Scientist: How does a small helical binder hold on to a surface made mostly of loops, where glutamates and exposed backbone lie beside greasy leucine, isoleucine and proline side chains? That is the problem at this site on a bacterial antibiotic biosynthesis monooxygenase.

The target is: MIARTWNGRVPAHHADGFERHLLATGVAEAARLAGYAGAQILRDEANGHVEFRLITYWDDWAAIRRFAGEELTAAVLYPGDEAYELIPGTTVRHHLVSFGHPLTERPDAA

The starting 84-residue minibinder is: QIDLRSVFVQFLSYLKKNGMRVYFNQLIDAASNAGKTEEGEKEYRATLISYLRYFERSNGLKYFPDKFSREDLALFLEELKKSQ

Computed backbone of the complex, before any changes:
């Protein structure tokens, strides 16, 4: 399993609208592809902006190529991003997922 | 036959004209690092391709090939330097 991490930031007043847009564009497109395994959206607010991190999870590199094309490190950006005054990360990083624990599970109920 | 220089000039005009100055500035900044390190070169290539595909998606047309030669990338860098 491979994690693909994208970052971008918007003015804080656009944060909720941009998240809905991101779910409707990048996440929705990714979720329709074979080999998609999930996603997380993370936020960090500072200096009147919200910094978004989108992590998508994929079975293999072939799955990622179906989404991102041949230039795997190039970010996939969408029409309408600009309406939210997005300052996008144009590059992404990939990491092999060596271990994971379910996010909603508690490790030990004792 | 695709005239890549002409299409790239249209792309640059699109960024400048449609209030996309942030995207244009990020591309210029990435281009300035292209000759400095291997990492800078990779960052330039990724940034460039990200915005070329954004332009294609925004216009609903495929203007550029799936892969770019070294000559293509040099052509684009030359045009970027002219556009400053």
């Amino acid at each position: 399993m491979i994690a693909r991490t994208w970052n971008g930031r918007v003015p804080a007043h656009h944060a909720d609208g941009f998240e809905r847009h991101l779910l409707a564009t990048g996440v929705a497109e990714a979720a329709r592809l074979a080999g998609y395994a999930g996603a997380q959206i993370l936020r960090d607010e500072a200096n009147g902006h919200v910094e978004f991190r989108l992590i998508t999870y994929w079975d293999d590199w072939a799955a990622i190529r179906r989404f991102a094309g041949e230039e795997l490190t190039a970010a996939v950006l969408y029409p309408g991003d600009e309406a939210y005054e997005l300052i996008p990360g144009t590059t992404v990083r990939h990491h092999l997922v060596s271990f994971g624990h379910p996010l909603t599970e508690r490790p030990d109920a004792a | 036959q695709i005239d890549l220089r002409s299409v790239f000039v249209q792309f640059l005009s699109y960024l400048k004209k449609n209030g996309m100055r942030v995207y244009f500035n990020q591309l210029i900044d990435a281009a300035s690092n292209a000759g400095k390190t291997e990492e800078g070169e990779k960052e330039y290539r990724a940034t460039l391709i990200s915005y070329l595909r954004y332009f294609e998606r925004s216009n609903g047309l495929k203007y550029f090939p799936d892969k770019f030669s070294r000559e293509d990338l040099a052509l684009f860098l030359e045009e970027l330097k002219k556009s400053q």

Colleague: It has to cover nonpolar surface while making up for the water it strips from polar groups. Every structure and outcome here is a computed prediction, untested by experiment.

Scientist: Each round modifies the running best, initially that starting binder. Would S50A be a gain or a loss for binding?

Colleague: A predicted gain, so it becomes the running best. In binder helix 3, S50 hydrogen-bonds to the backbone of target A75 and rests against T90. Alanine only grazes target A74, A75, L77 and T90. Perhaps that hydrogen bond doesn't repay the cost of burying a hydroxyl.

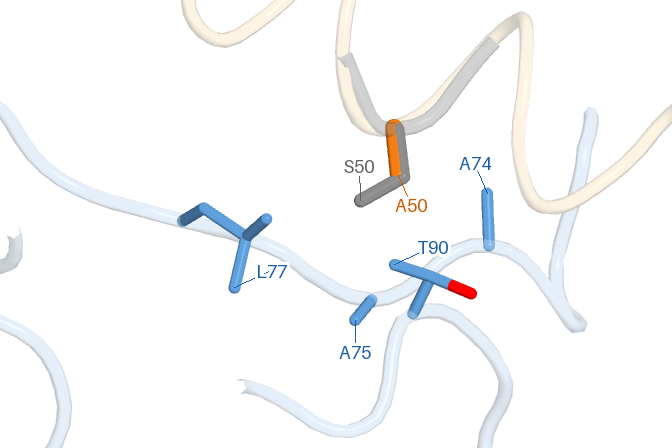
S50A, with the old side chain gray, the new one orange, and target A74, A75, L77 and T90 blue. Only one of the repeated predictions is pictured each time, with dashes for its possible hydrogen bonds; the text counts only contacts that most of the models share.

Scientist: R45H/T47D/Y51F: keep or toss, binding-wise?

Colleague: Toss; predicted binding worsens greatly. In helix 3, H45 loses arginine's salt bridge to target E71. D47 still hydrogen-bonds to target T90, and F51 still lies against L77 and T90. A more negative helix may suit this acidic site poorly, but no substitution is isolated.

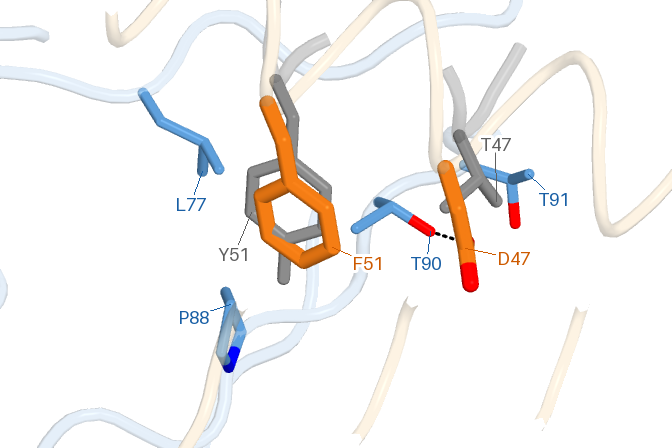
Y51F and T47D with target L77, P88, T90 and T91.

Scientist: Tell me if I49H compromises binding.

Colleague: Yes, modelled binding is compromised. Histidine meets target E71 and A74 from helix 3, as isoleucine does, but the salt bridge between binder R45 and target E71 disappears. That may outweigh a new hydrogen bond from binder R53 to the backbone of target A68.

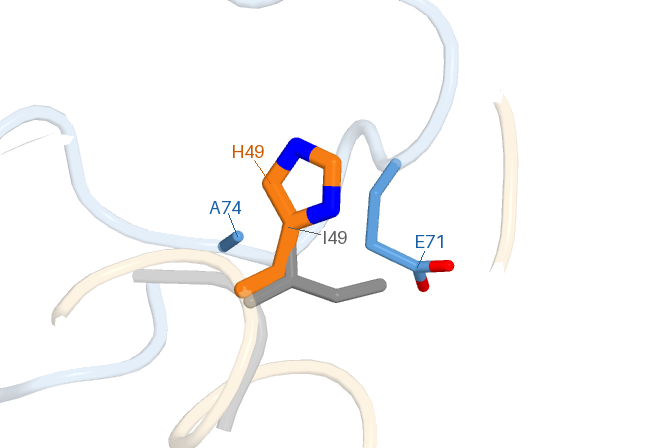
I49H with target E71 and A74.

Scientist: Could R57A cost the binder some of its grip?

Colleague: Yes, the predicted grip loosens. R57, in helix 3, hydrogen-bonds to the backbone of target L77 and leans on P79. Alanine keeps only the P79 contact, suggesting that a long side chain with a polar tip is useful here.

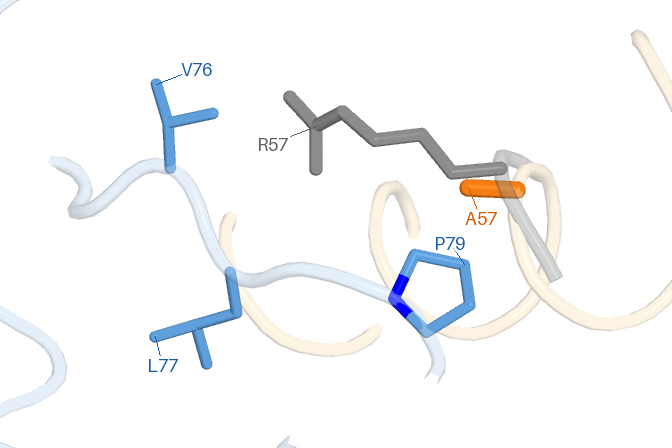
R57A with target V76, L77 and P79.

Scientist: Does the T47S/A50P/Y51H variant enhance binding?

Colleague: No, it sharply reduces computed binding. S47 loses the hydrogen bond to target T90, and H51 only skims L77 and T90, where tyrosine sits snugly. P50 makes closer contact than alanine, but proline tends to distort helices. Any of these could contribute.

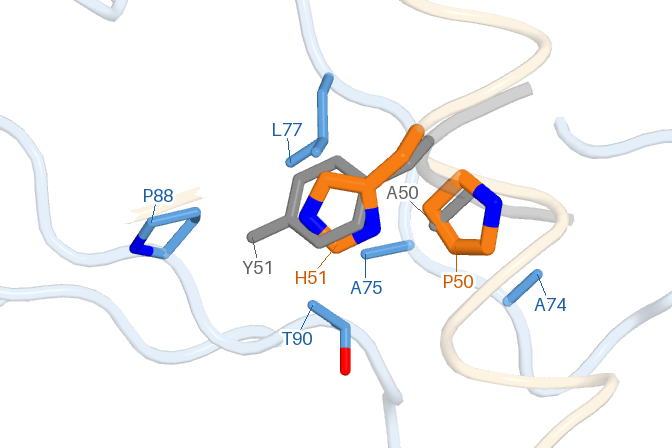
A50P and Y51H with target A74, A75, L77, P88 and T90.

Scientist: Does R57K disrupt association with the target?

Colleague: No, predicted association is about the same, and the running best keeps arginine. Lysine trades the hydrogen bond to target L77 for a salt bridge with E29, and lies along Y78 and P79. Either long, positive side chain seems to serve.

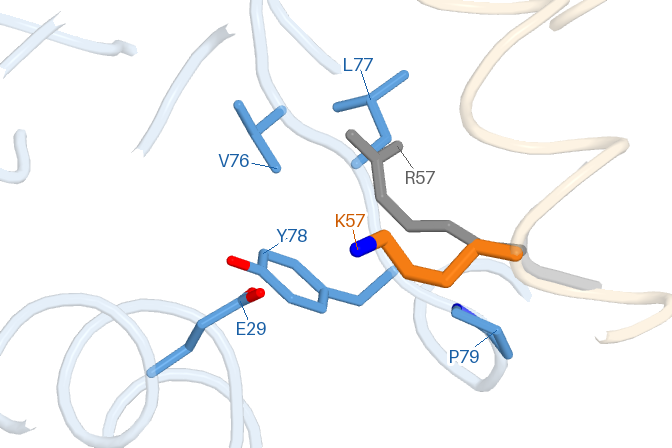
R57K with target E29, V76, L77, Y78 and P79.

Scientist: Would V22I/R57W/S58T be a gain or a loss?

Colleague: A large predicted loss. Binder position 22, in helix 2, still meets target I87, and position 58 still grazes P79. Tryptophan covers target Y78 and P79 but gives up arginine's charge and its hydrogen bond to L77. That is a plausible cause, though the effects can't be separated.

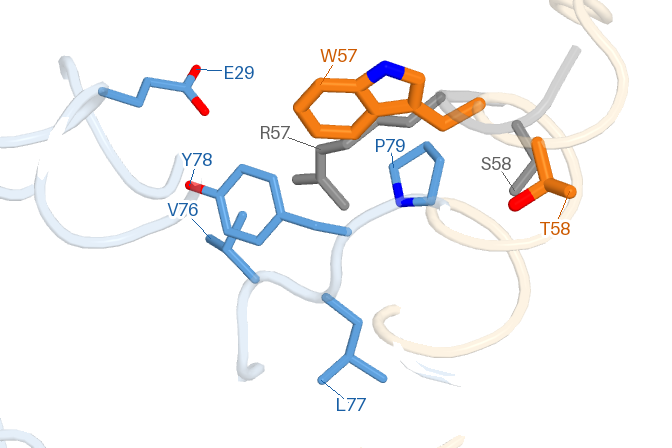
R57W and S58T with target E29, L77, Y78 and P79.

Scientist: D66K: keep or toss?

Colleague: Toss; modelled binding worsens. D66, in a binder loop, brushes target E70, while lysine finds no steady partner. The cost may be indirect, since binder R45 loses its salt bridge to target E71.

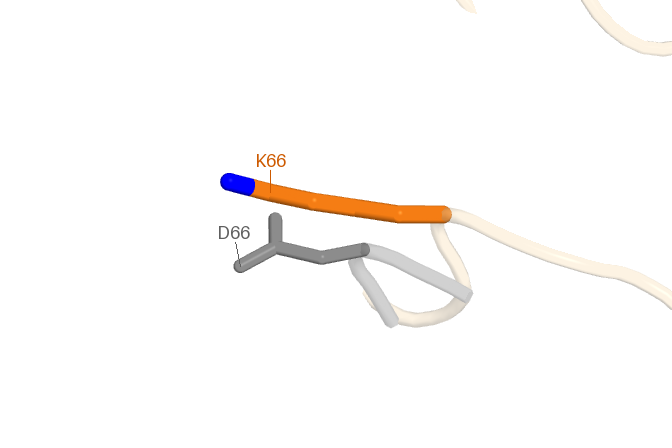
D66K, with no target residue close enough to draw.

Scientist: Tell me if M20L/I49H/D66K compromises binding.

Colleague: It doesn't; it strengthens predicted binding, and all three enter the running best. Their own partners stay the same: loop residue L20 meets target E82, H49 meets E71 and A74, and K66 brushes E70. Elsewhere, binder Y23 gains contact with target E82, and binder R53 hydrogen-bonds to the backbone of target F67 and A68. I49H and D66K each hurt alone, but here R45 keeps its salt bridge. Context apparently matters, and M20L can't take the credit without a round of its own.

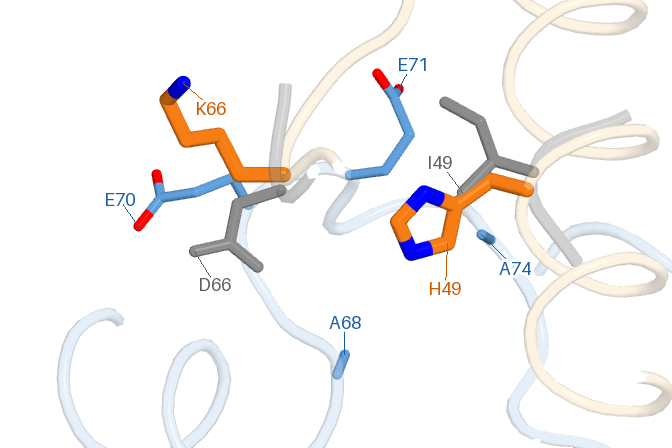
I49H and D66K with target A68, E70, E71 and A74.

Scientist: Could P65L cost the binder some grip?

Colleague: Yes, the computed grip loosens greatly. Neither residue at this loop position steadily touches the target, yet binder Y23 parts from target E82, and binder K67 from target E71. Proline's rigidity may hold the loop in a useful shape.

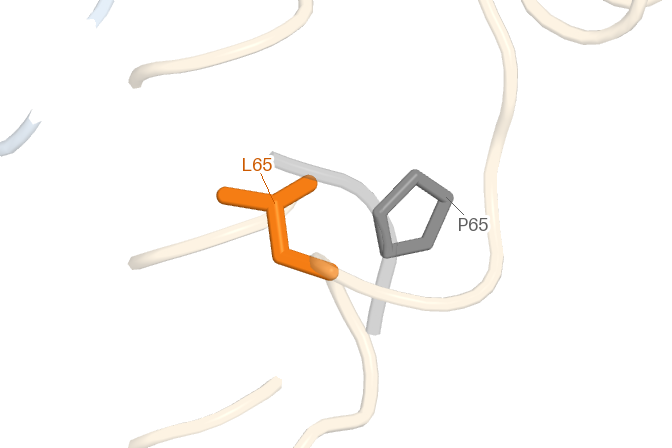
P65L, with the old binder laid onto the new pose and no target residue close enough to draw.

Scientist: Does Y51V/K66R/K67Y enhance binding?

Colleague: No, predicted binding falls steeply. The Y51 ring spans target L77, P88 and T90, whereas valine scarcely reaches T90. In the binder loop, R66 and Y67 lose the lysines' contacts with target E70 and E71. Both regions may contribute to the drop.

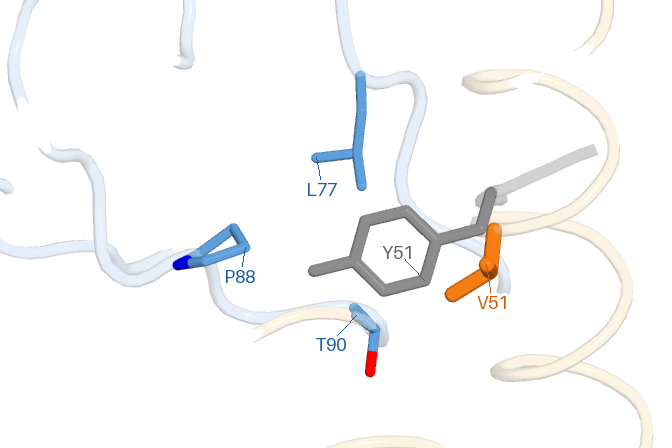
Y51V with target L77, P88 and T90.

Scientist: Does A50K disrupt association?

Colleague: Yes, modelled association is severely disrupted. In the running best, A50 nestles against target A75. The variant can't be placed reliably, so its contacts are unknown, but a long, charged side chain probably doesn't fit there.

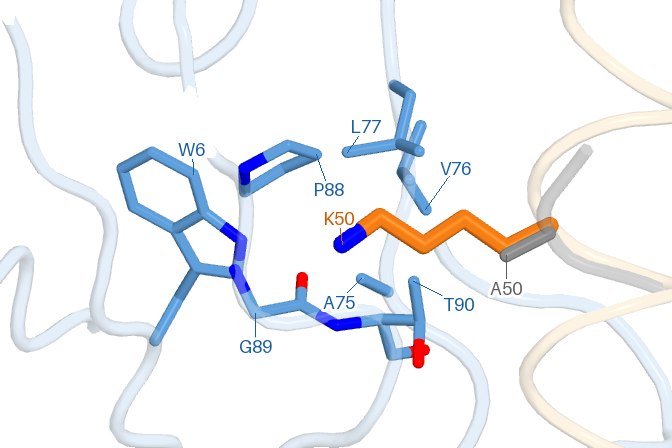
A50K laid onto the earlier design's pose, with target W6, A75, L77, P88 and T90.

Scientist: Would R45M/A46K/H49F be a gain or a loss?

Colleague: A large computed loss. K46, in helix 3, keeps alanine's contact with target A74, reaches T91 and hydrogen-bonds to T73. However, M45 largely lets go of target E71, F49 leaves A74, and binder Y23 and K67 also lose contacts. The additions apparently don't compensate.

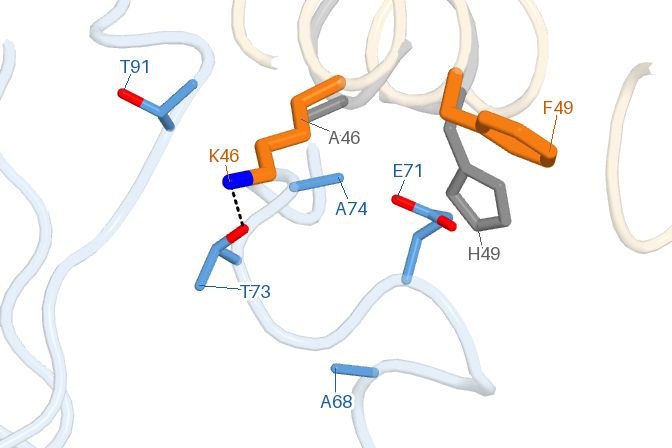
A46K and H49F with target A68, E71, T73, A74 and T91.

Scientist: S58A/K66D/K67T: keep or toss?

Colleague: Either, as predicted binding is about the same; the running best stays unchanged. A58 sits more closely on target P79 than serine does, D66 has no steady partner, and T67 trades target E71 for a light touch on E70. Binder R53 also loses its hydrogen bonds to the target backbone, so the contacts don't readily explain the tie.

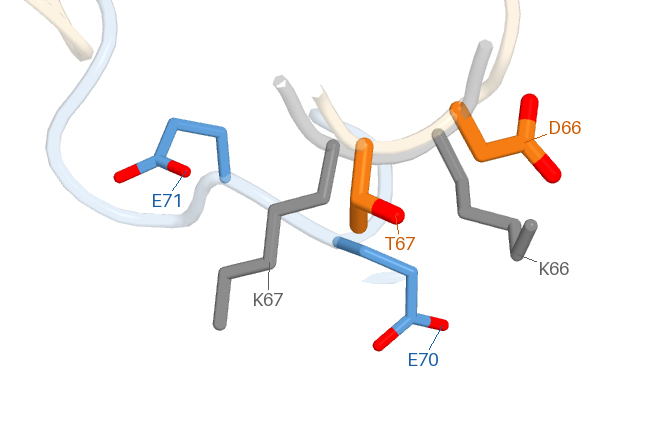
K67T and K66D with target E70 and E71.

Scientist: Tell me if Y54D compromises binding.

Colleague: Yes, predicted binding is badly compromised. From helix 3, Y54 lies across target L77, Y78 and P79 and hydrogen-bonds to E82. With aspartate, no dependable arrangement emerges. Removing the ring and putting a negative charge near a glutamate probably both hurt.

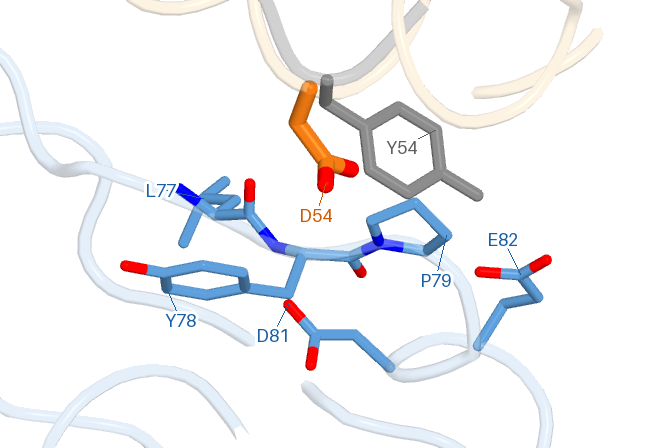
Y54D with target L77, Y78, P79, D81 and E82.

Scientist: Could Y54F cost some grip?

Colleague: Yes, the modelled grip loosens, though less than with aspartate. Phenylalanine keeps target L77 and Y78 but loses P79 and the hydrogen bond to E82. Together, these rounds suggest that ring and hydroxyl each contribute.

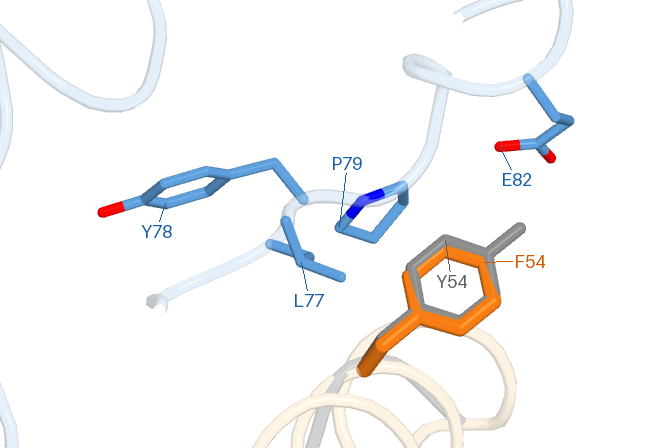
Y54F with target L77, Y78, P79 and E82.

Scientist: Does A46E/A50V/R57E enhance binding?

Colleague: No, it greatly reduces predicted binding, and the binder's placement becomes uncertain. In the running best, A46 and A50 sit against target A74 and A75, and R57 now forms a salt bridge with target E29. Crowding at the alanine positions and repulsion from E29 are both possible causes.

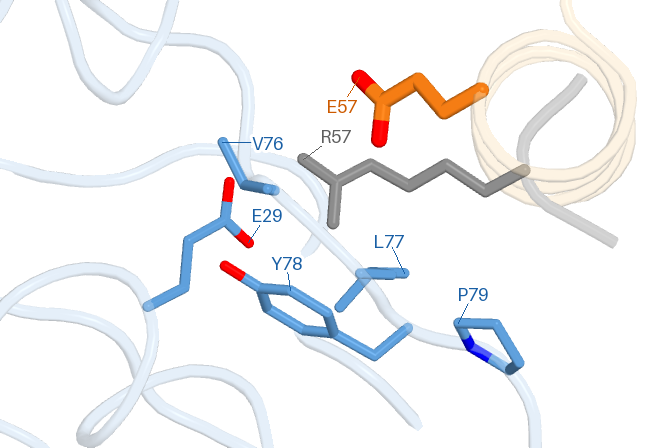
R57E with target E29, V76, L77, Y78 and P79.

Scientist: Does V7L/F11L/R57K disrupt association?

Colleague: No, computed association is promoted, and this becomes the running best. K57 preserves arginine's salt bridge with target E29 and its contacts with Y78 and P79. Binder positions 7 and 11, in helix 1, have no steady target contact before or after. The contacts don't explain the gain; since R57K alone is neutral in an earlier design, packing within the binder is one possibility.

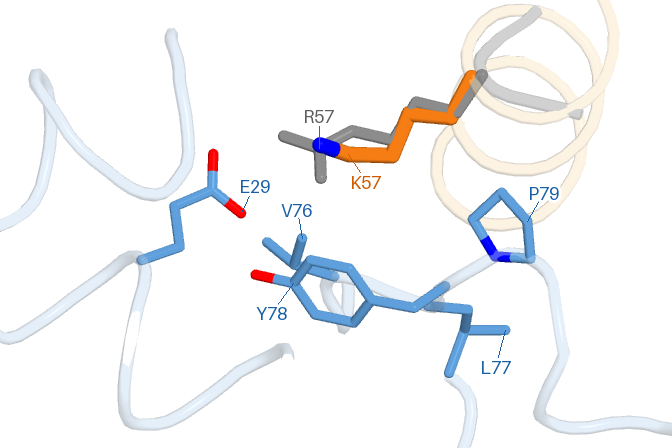
R57K with target E29, V76, L77, Y78 and P79.

Scientist: Would Y23R/K57D/Y63A be a gain or a loss?

Colleague: A predicted loss. In helix 2, R23 still touches target E82 but lacks tyrosine's hydrogen bond to that backbone and its contact with P88. D57 keeps target P79 while losing E29 and Y78, and loop residue A63 no longer reaches target G69. Each gives something up, so none can be singled out.

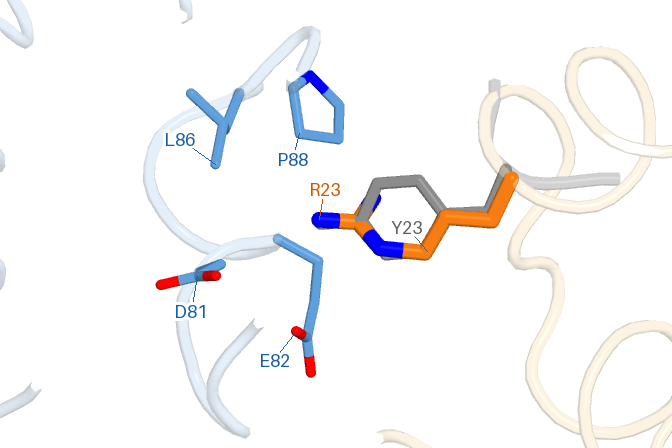
Y23R with target D81, E82, L86 and P88.

Scientist: Which design comes out best overall?

Colleague: The one carrying V7L/F11L/M20L/I49H/S50A/R57K/D66K. Its predicted binding is far better than the starting binder's, and its interface is modelled with confidence.

Its sequence is: QIDLRSLFVQLLSYLKKNGLRVYFNQLIDAASNAGKTEEGEKEYRATLHAYLRYFEKSNGLKYFPKKFSREDLALFLEELKKSQ

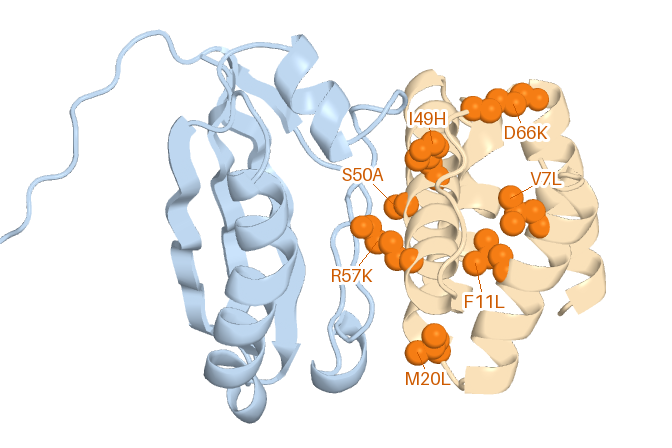
The final complex, with the target pale blue, the binder pale orange and side chains that differ from the start as orange spheres.

Scientist: So what does this target want from a binder?

Colleague: The predictions favor an interface carried by binder helix 3. The clearest preferences, from single substitutions, are a small alanine at 50, a tyrosine at 54 that covers target L77 and Y78 while bonding to E82, and lysine or arginine at 57 near target E29.

Combined substitutions give softer support to binder T47 against target T90, a large ring at 51 over target L77, R45 beside target E71, and alanine at 46. Binder Y23 adds contact with target E82 and P88, while binder Q26 and R53 hydrogen-bond to the target backbone. Histidine at 49 and lysine at 66 appear to depend on their context.

The predictions argue against lysine at binder position 50, acidic residues at 54 and probably 57, trimming 57 to alanine, and removing the Y54 hydroxyl. They also favor keeping binder P65, even though it makes no steady contact with the target.